Side-chain swaps in a nanobody against a galectin

Target, a galectin from a laurasiatherian mammal: MLSAWGRPTCVSRPRPWFPRTPDSPPLNLQNVPHKMSLPEGIRVGTVMRIRGVVPEKAGRFYVNLLCGEGPGGEAALHFNPRLDESTVVFNSLEQGTWGREERGSGIPFQHGQPFDVLLIATEEGFKAVVGDSEYHHFRYRIPPARVRLLEVGGDLQLQSVKIF

Starting nanobody (VHH, 118 residues): EVQLVESGGGLVQPGGSLRLSCTASGMSLDDAIIGWYRQAPGNQRELAATILLSEFTNYADSVKGRFTISRDKNTVYLQMNSLKPEDTAVYYCHLKDLSADDPDEGYWGQGTQVTVSS

Residues are numbered sequentially along each chain, not by an antibody scheme. The site is a face of target β-strands and adjoining loops, where hydrophobic Val47, Ile120, Val129 and Phe164 lie among charged residues. The nanobody meets it with all three CDR loops and a framework residue, Lys64. All structures and binding outcomes here are computed predictions, with no assay behind them. Each variant makes one swap in the template, meaning the best design so far, and is compared with it.

1. Pro103Asp in CDR3 is predicted to bind far more weakly. The proline rests against target Phe164, whereas the aspartate variant cannot be placed on the target with confidence. A charge may be unwelcome beside that aromatic ring, but there are no reliable new contacts to judge by. The starting design remains the template.

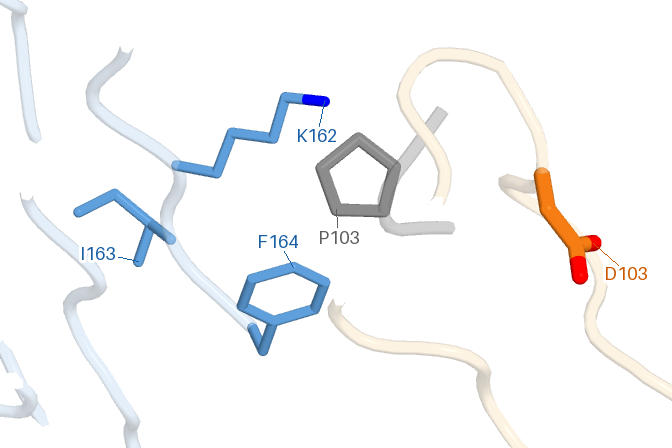
Pro103Asp laid onto the earlier pose near target Lys162, Ile163 and Phe164, with the old side chain gray, the new one orange and target residues blue. Only one of the repeated predictions is pictured each time, with dashes for its possible hydrogen bonds; a bond that most other predictions lack is treated as absent in the text.

2. With Ser99Asn in CDR3, computed binding goes up. Serine only grazes target Arg49, while the longer asparagine hydrogen-bonds to it. The pose also shifts, and binder Phe56 gains contact with target Glu134. The amide probably has the reach to accept a bond from the arginine, though the shift may contribute too. Asn99 enters the template.

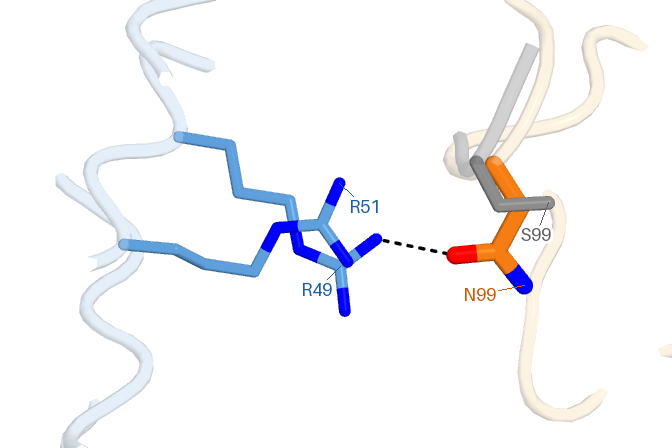
Ser99Asn with target Arg49 and Arg51.

3. Phe56Tyr in CDR2 gives a better predicted binder. Both rings lie against target Ile120, Lys127 and Val129, but tyrosine turns a simple contact with target Glu134 into a hydrogen bond. Its hydroxyl seems to suit a patch that is nonpolar in the middle and acidic at the edge. Tyr56 is kept.

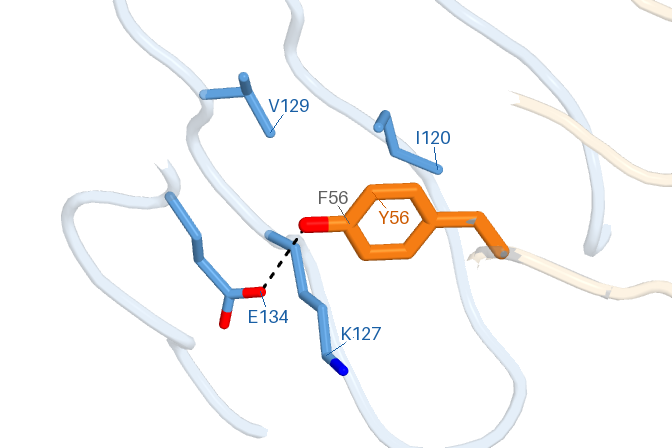
Phe56Tyr with target Ile120, Lys127, Val129 and Glu134, the old binder laid onto the new pose.

4. Asp31Arg in CDR1 is predicted to stabilize the complex. Aspartate has no lasting contact with the target. Arginine forms salt bridges with target Asp116 and Asp132 and a hydrogen bond to the backbone of target Gly131, and binder Leu98 picks up target Leu118. These gains apparently outweigh the approach to another positive charge, target Arg49. Arg31 is carried forward.

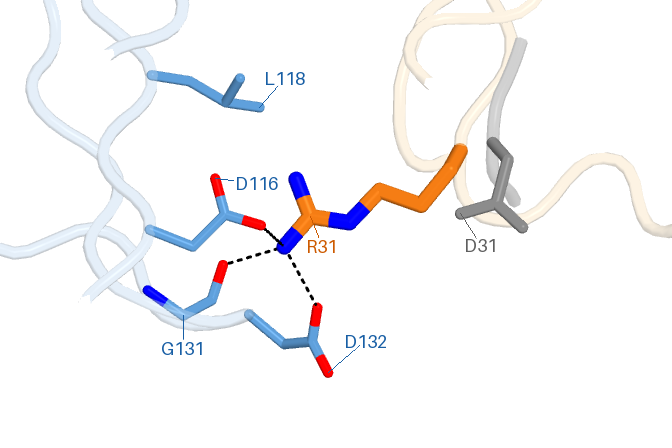
Asp31Arg with target Asp116, Leu118, Gly131 and Asp132.

5. Asn99Pro in CDR3 comes out far behind in the prediction, and no trustworthy binding pose emerges. Proline has no group to replace asparagine's hydrogen bond to target Arg49, and its ring restricts the backbone. Either could unsettle the loop. The template keeps Asn99.

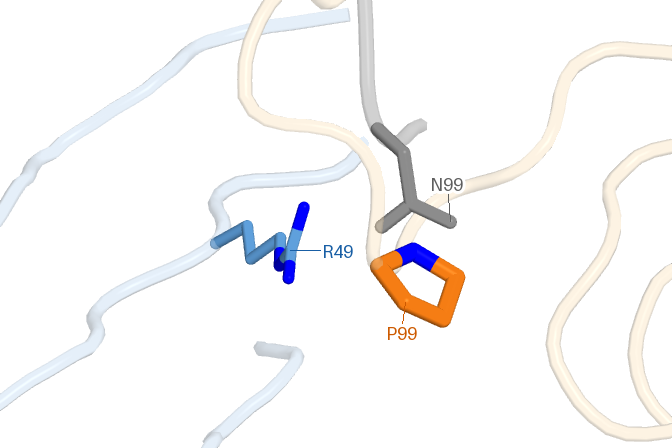
Asn99Pro with target Arg49.

6. For Leu53Ile in CDR2, computed binding drops sharply. Leucine lightly brushes target Leu118 and Val129, and isoleucine brushes only Leu118. So small a contact change does not explain the result, although branching next to the backbone might disturb the loop. Leu53 stays.

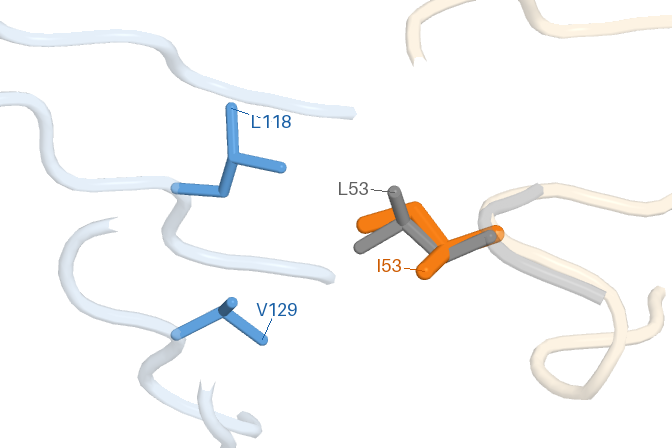
Leu53Ile with target Leu118 and Val129.

7. Leu98Met in CDR3 is predicted to bind more tightly. The backbone hydrogen bond to target Arg49 and the contact with target Phe164 both survive. The side chain trades target Leu118 for Arg49, and binder Arg31 now also lies against Arg49. Flexible, unbranched methionine plausibly fits along the arginine and lets its neighbors close in. Met98 joins the template.

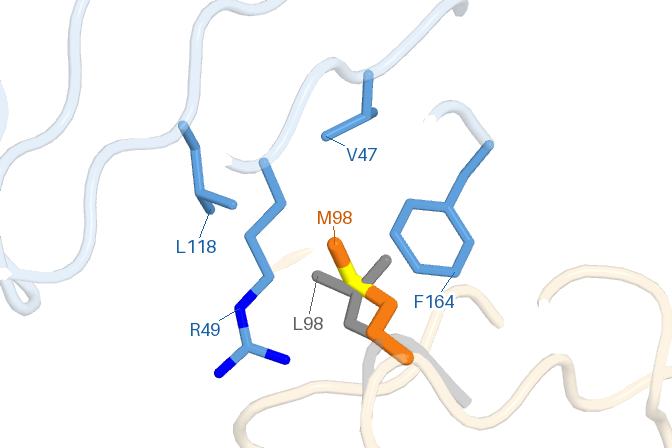
Leu98Met with target Val47, Arg49, Leu118 and Phe164.

8. Asn58Tyr in CDR2 makes a much poorer predicted binder. Asparagine nestles against target Val44 and Gly45, while tyrosine holds only Val44. Binder Pro103 gains target Lys162, but Arg31 and Met98 stop pressing against target Arg49, and Arg31 loses its bond to target Gly131. The ring may be too bulky for this spot, with effects that spread across the interface. Asn58 is retained.

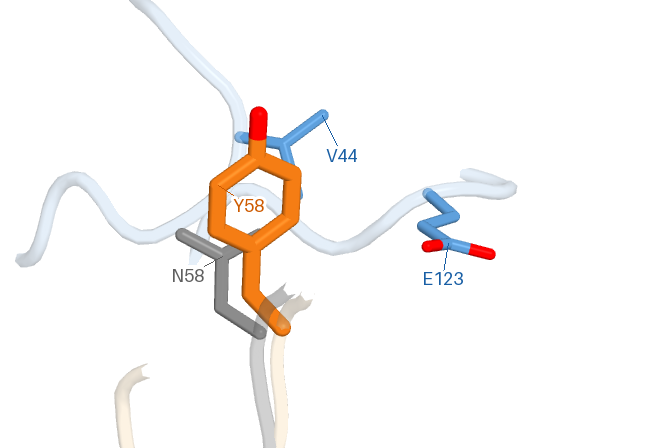
Asn58Tyr with target Val44 and Glu123, the old binder laid onto the new pose.

9. Asn99Gln in CDR3 is predicted to destabilize the complex greatly. The hydrogen bond to target Arg49 gives way to faint contact with Arg49 and Lys162, and the pose moves. Binder Arg31 loses its packing with Arg49, its salt bridge to target Asp116 and its bond to target Gly131. One extra methylene seems to put the amide out of position. The template is unchanged.

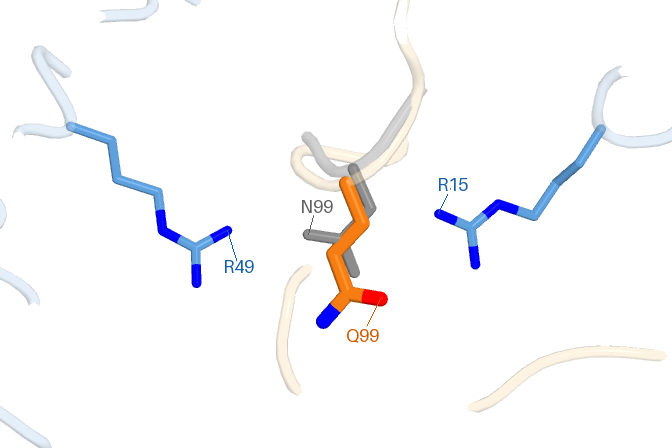
Asn99Gln with target Arg15 and Arg49, the old binder laid onto the new pose.

10. With Tyr56Thr in CDR2, computed binding goes down steeply. Threonine still touches target Ile120 and hydrogen-bonds to target Lys127, but gives up Val129 and the bond to Glu134. Elsewhere, binder Met98 slips from target Arg49 to Leu118, binder Asp61 and Lys64 draw nearer target Glu123, and binder Glu55 leaves Glu134. A small polar residue probably cannot cover what the ring covers. Tyr56 stays.

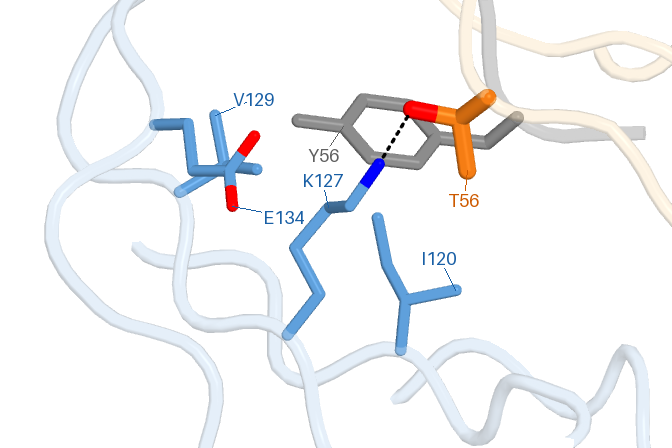
Tyr56Thr with target Ile120, Lys127, Val129 and Glu134.

11. Asn58Asp in CDR2 is predicted to bind much more weakly. Aspartate keeps the contacts with target Val44 and Gly45 but brings a negative charge close to target Glu123, and binder Arg31 loses its packing with target Arg49. Since the shape hardly changes, repulsion is the likely cause. The swap is dropped.

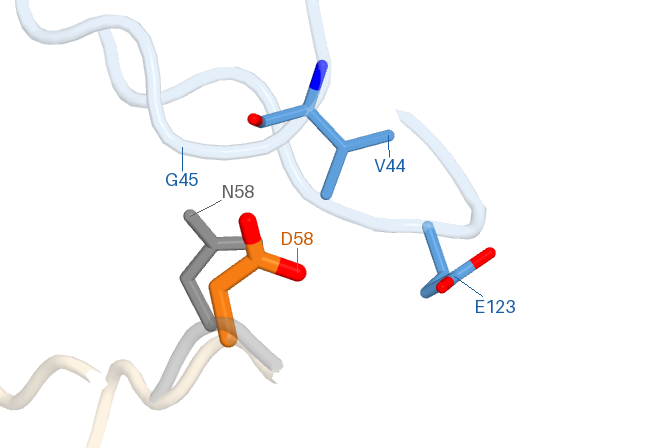
Asn58Asp with target Val44, Gly45 and Glu123.

12. Asn58Pro in CDR2 falls well behind in the prediction. Proline only skims target Val44 and Gly45. Binder Leu52 and Tyr56 both leave target Ile120, the first gaining target Gly45 and the second target Val44 and Thr122, while binder Arg31 no longer rests on target Arg49. Proline's constrained backbone may reseat the whole loop. The template keeps Asn58.

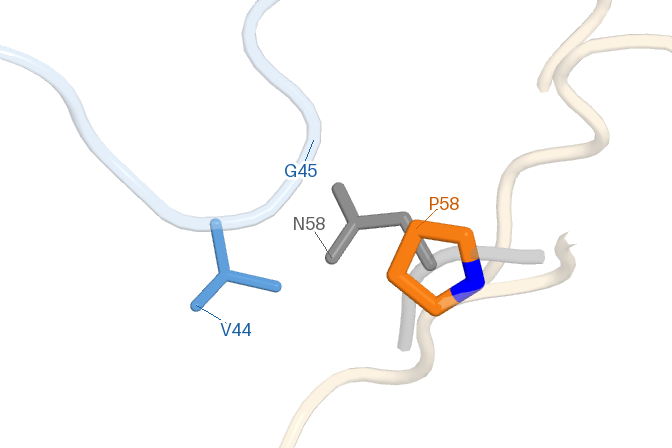
Asn58Pro with target Val44 and Gly45.

13. Pro103Ile in CDR3 leaves computed binding about the same. The pose shifts, and isoleucine makes no consistent target contact where proline touches target Phe164. That contact therefore looks dispensable, which suggests that the trouble with aspartate in variant 1 lies in what it introduces, perhaps its charge. Pro103 remains.

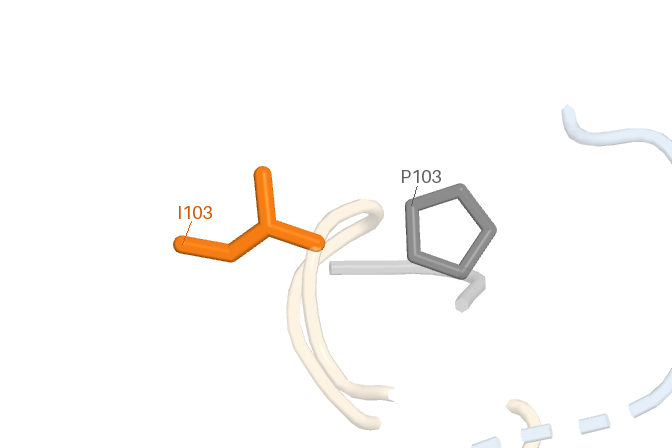
Pro103Ile, the old binder laid onto the new pose, with no target residue near enough to draw.

14. Arg31Gln in CDR1 is a far poorer predicted binder. Glutamine hydrogen-bonds to target Arg49 and removes the like-charge pairing with it, but forfeits the salt bridges to target Asp116 and Asp132 and the bond to Gly131. Binder Met98 also loses its side-chain contact with Arg49. Together with variant 4, this suggests that reaching the acidic pair matters more than avoiding Arg49. Arg31 stays.

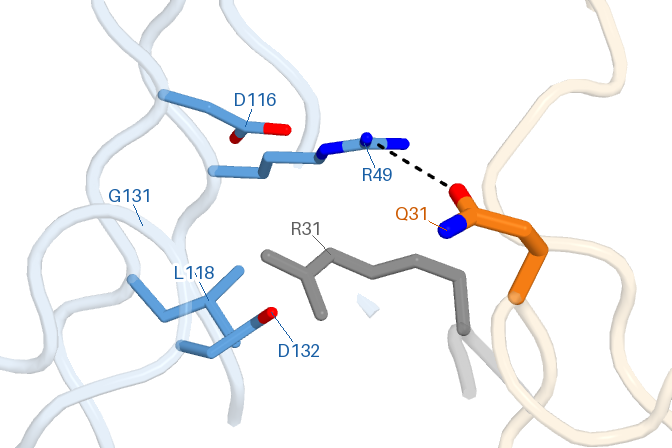
Arg31Gln with target Arg49, Asp116, Leu118, Gly131 and Asp132.

15. Glu55Ser in CDR2 comes out roughly level in the prediction. Glutamate sits near the like charge of target Glu134, and serine has no regular contact with the target. The apparent repulsion may cost little, perhaps because water screens it. The template keeps Glu55.

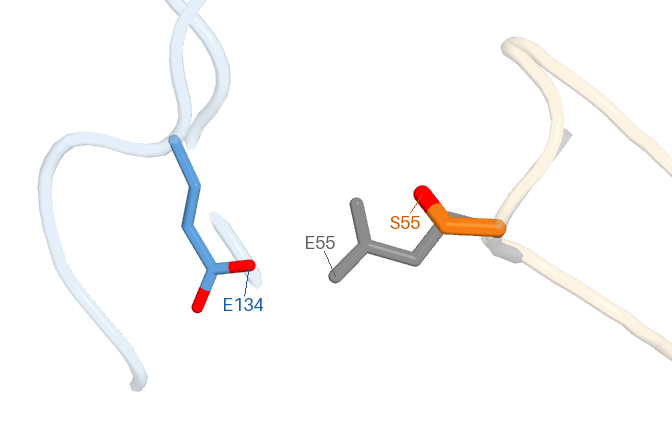
Glu55Ser with target Glu134.

16. Asp97Ala in CDR3 is predicted to destabilize the complex severely. Either residue makes only marginal contact with target Phe164, though neighboring binder Met98 loses its packing with target Arg49. The contacts at position 97 do not account for the drop, and the aspartate may instead help shape CDR3. It is retained.

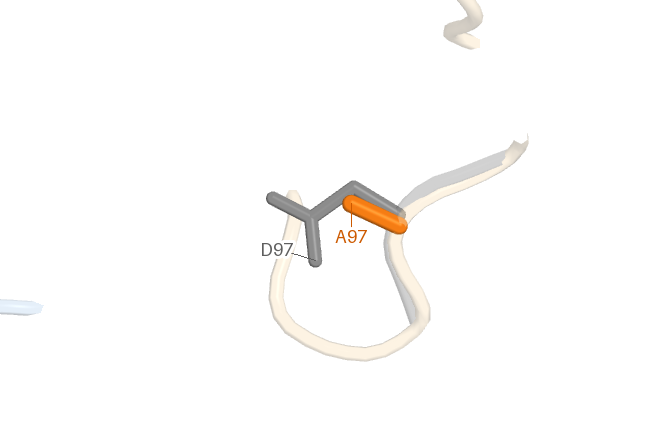
Asp97Ala, the old binder laid onto the new pose, with no target residue near enough to draw.

17. For Asn99Asp in CDR3, computed binding goes down. The hydrogen bond to target Arg49 becomes a salt bridge, but binder Arg31 no longer lies against that arginine. Opposite charges are thus no guarantee of a gain. The carboxylate may cost more to strip of water, or may draw Arg49 away from its other partners. Asn99 stays.

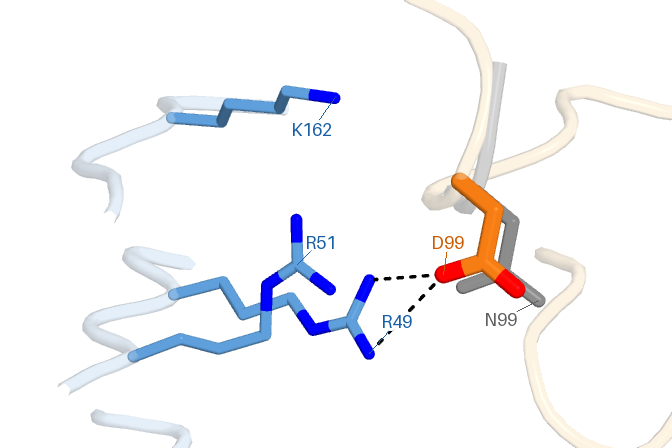
Asn99Asp with target Arg49, Arg51 and Lys162.

18. Met98Ile in CDR3 is predicted to bind far more weakly. Isoleucine keeps the backbone bond to target Arg49 and the contact with target Phe164 but, like leucine, leans on target Leu118 in place of Arg49. Binder Arg31 also loses its packing with Arg49, and new contacts from binder Asp101 and Pro103 to target Lys162 do not compensate. Branched side chains appear to fit less well here. Met98 is kept.

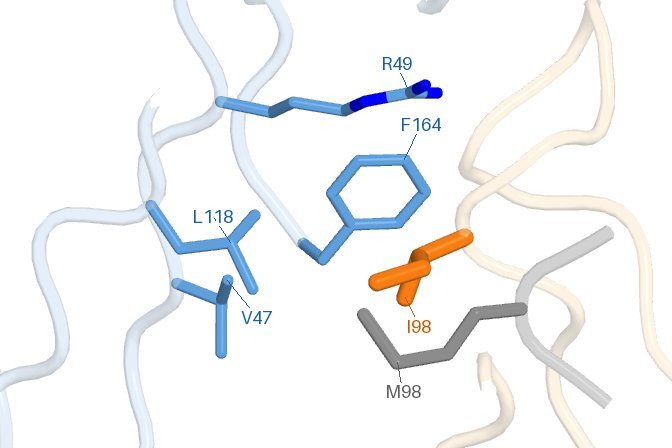
Met98Ile with target Val47, Arg49, Leu118 and Phe164.

The best design is variant 7, carrying Asp31Arg + Phe56Tyr + Leu98Met + Ser99Asn. It is predicted to bind far more tightly than the start, with a confidently modelled interface.

Final sequence: EVQLVESGGGLVQPGGSLRLSCTASGMSLDRAIIGWYRQAPGNQRELAATILLSEYTNYADSVKGRFTISRDKNTVYLQMNSLKPEDTAVYYCHLKDMNADDPDEGYWGQGTQVTVSS

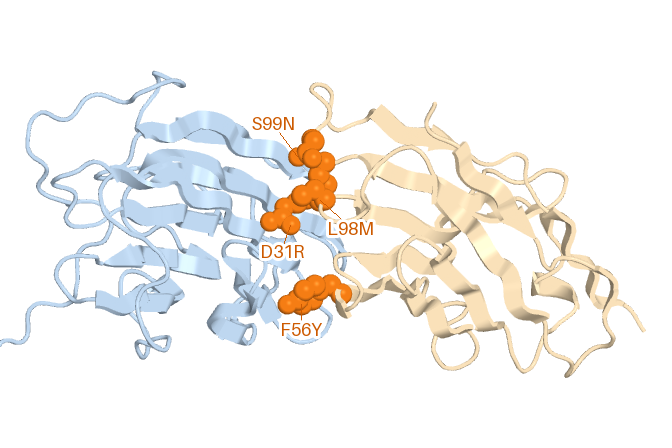
The final complex, target pale blue and binder pale orange, with the side chains that differ from the start as orange spheres.

For this target, the predictions favor a binder that surrounds target Arg49 and reaches the nearby acids. Binder position 31 wants a long, positive arginine that bridges target Asp116 and Asp132. Position 98 does best with unbranched methionine against target Arg49 and Phe164, and position 99 with asparagine's short, neutral amide bonding to Arg49. Position 56 favors an aromatic ring over target Ile120, Lys127 and Val129, with a hydroxyl for Glu134. Position 58 favors compact, uncharged asparagine against target Val44 and Gly45.

Around these, binder Ile33, Leu52 and Lys96 cover the hydrophobic face, Lys64 pairs with target Glu123, and the Ala100 backbone bonds to target Lys162, though none of them is varied here. Leu53 and Asp97 are best left alone despite their faint contacts, while serine at 55 and isoleucine at 103 are tolerated. The predictions disfavor proline or aspartate at 58 and 99, aspartate at 103, extra bulk at 58, a longer amide at 99, branching at 98, and loss of the ring at 56 or the positive charge at 31.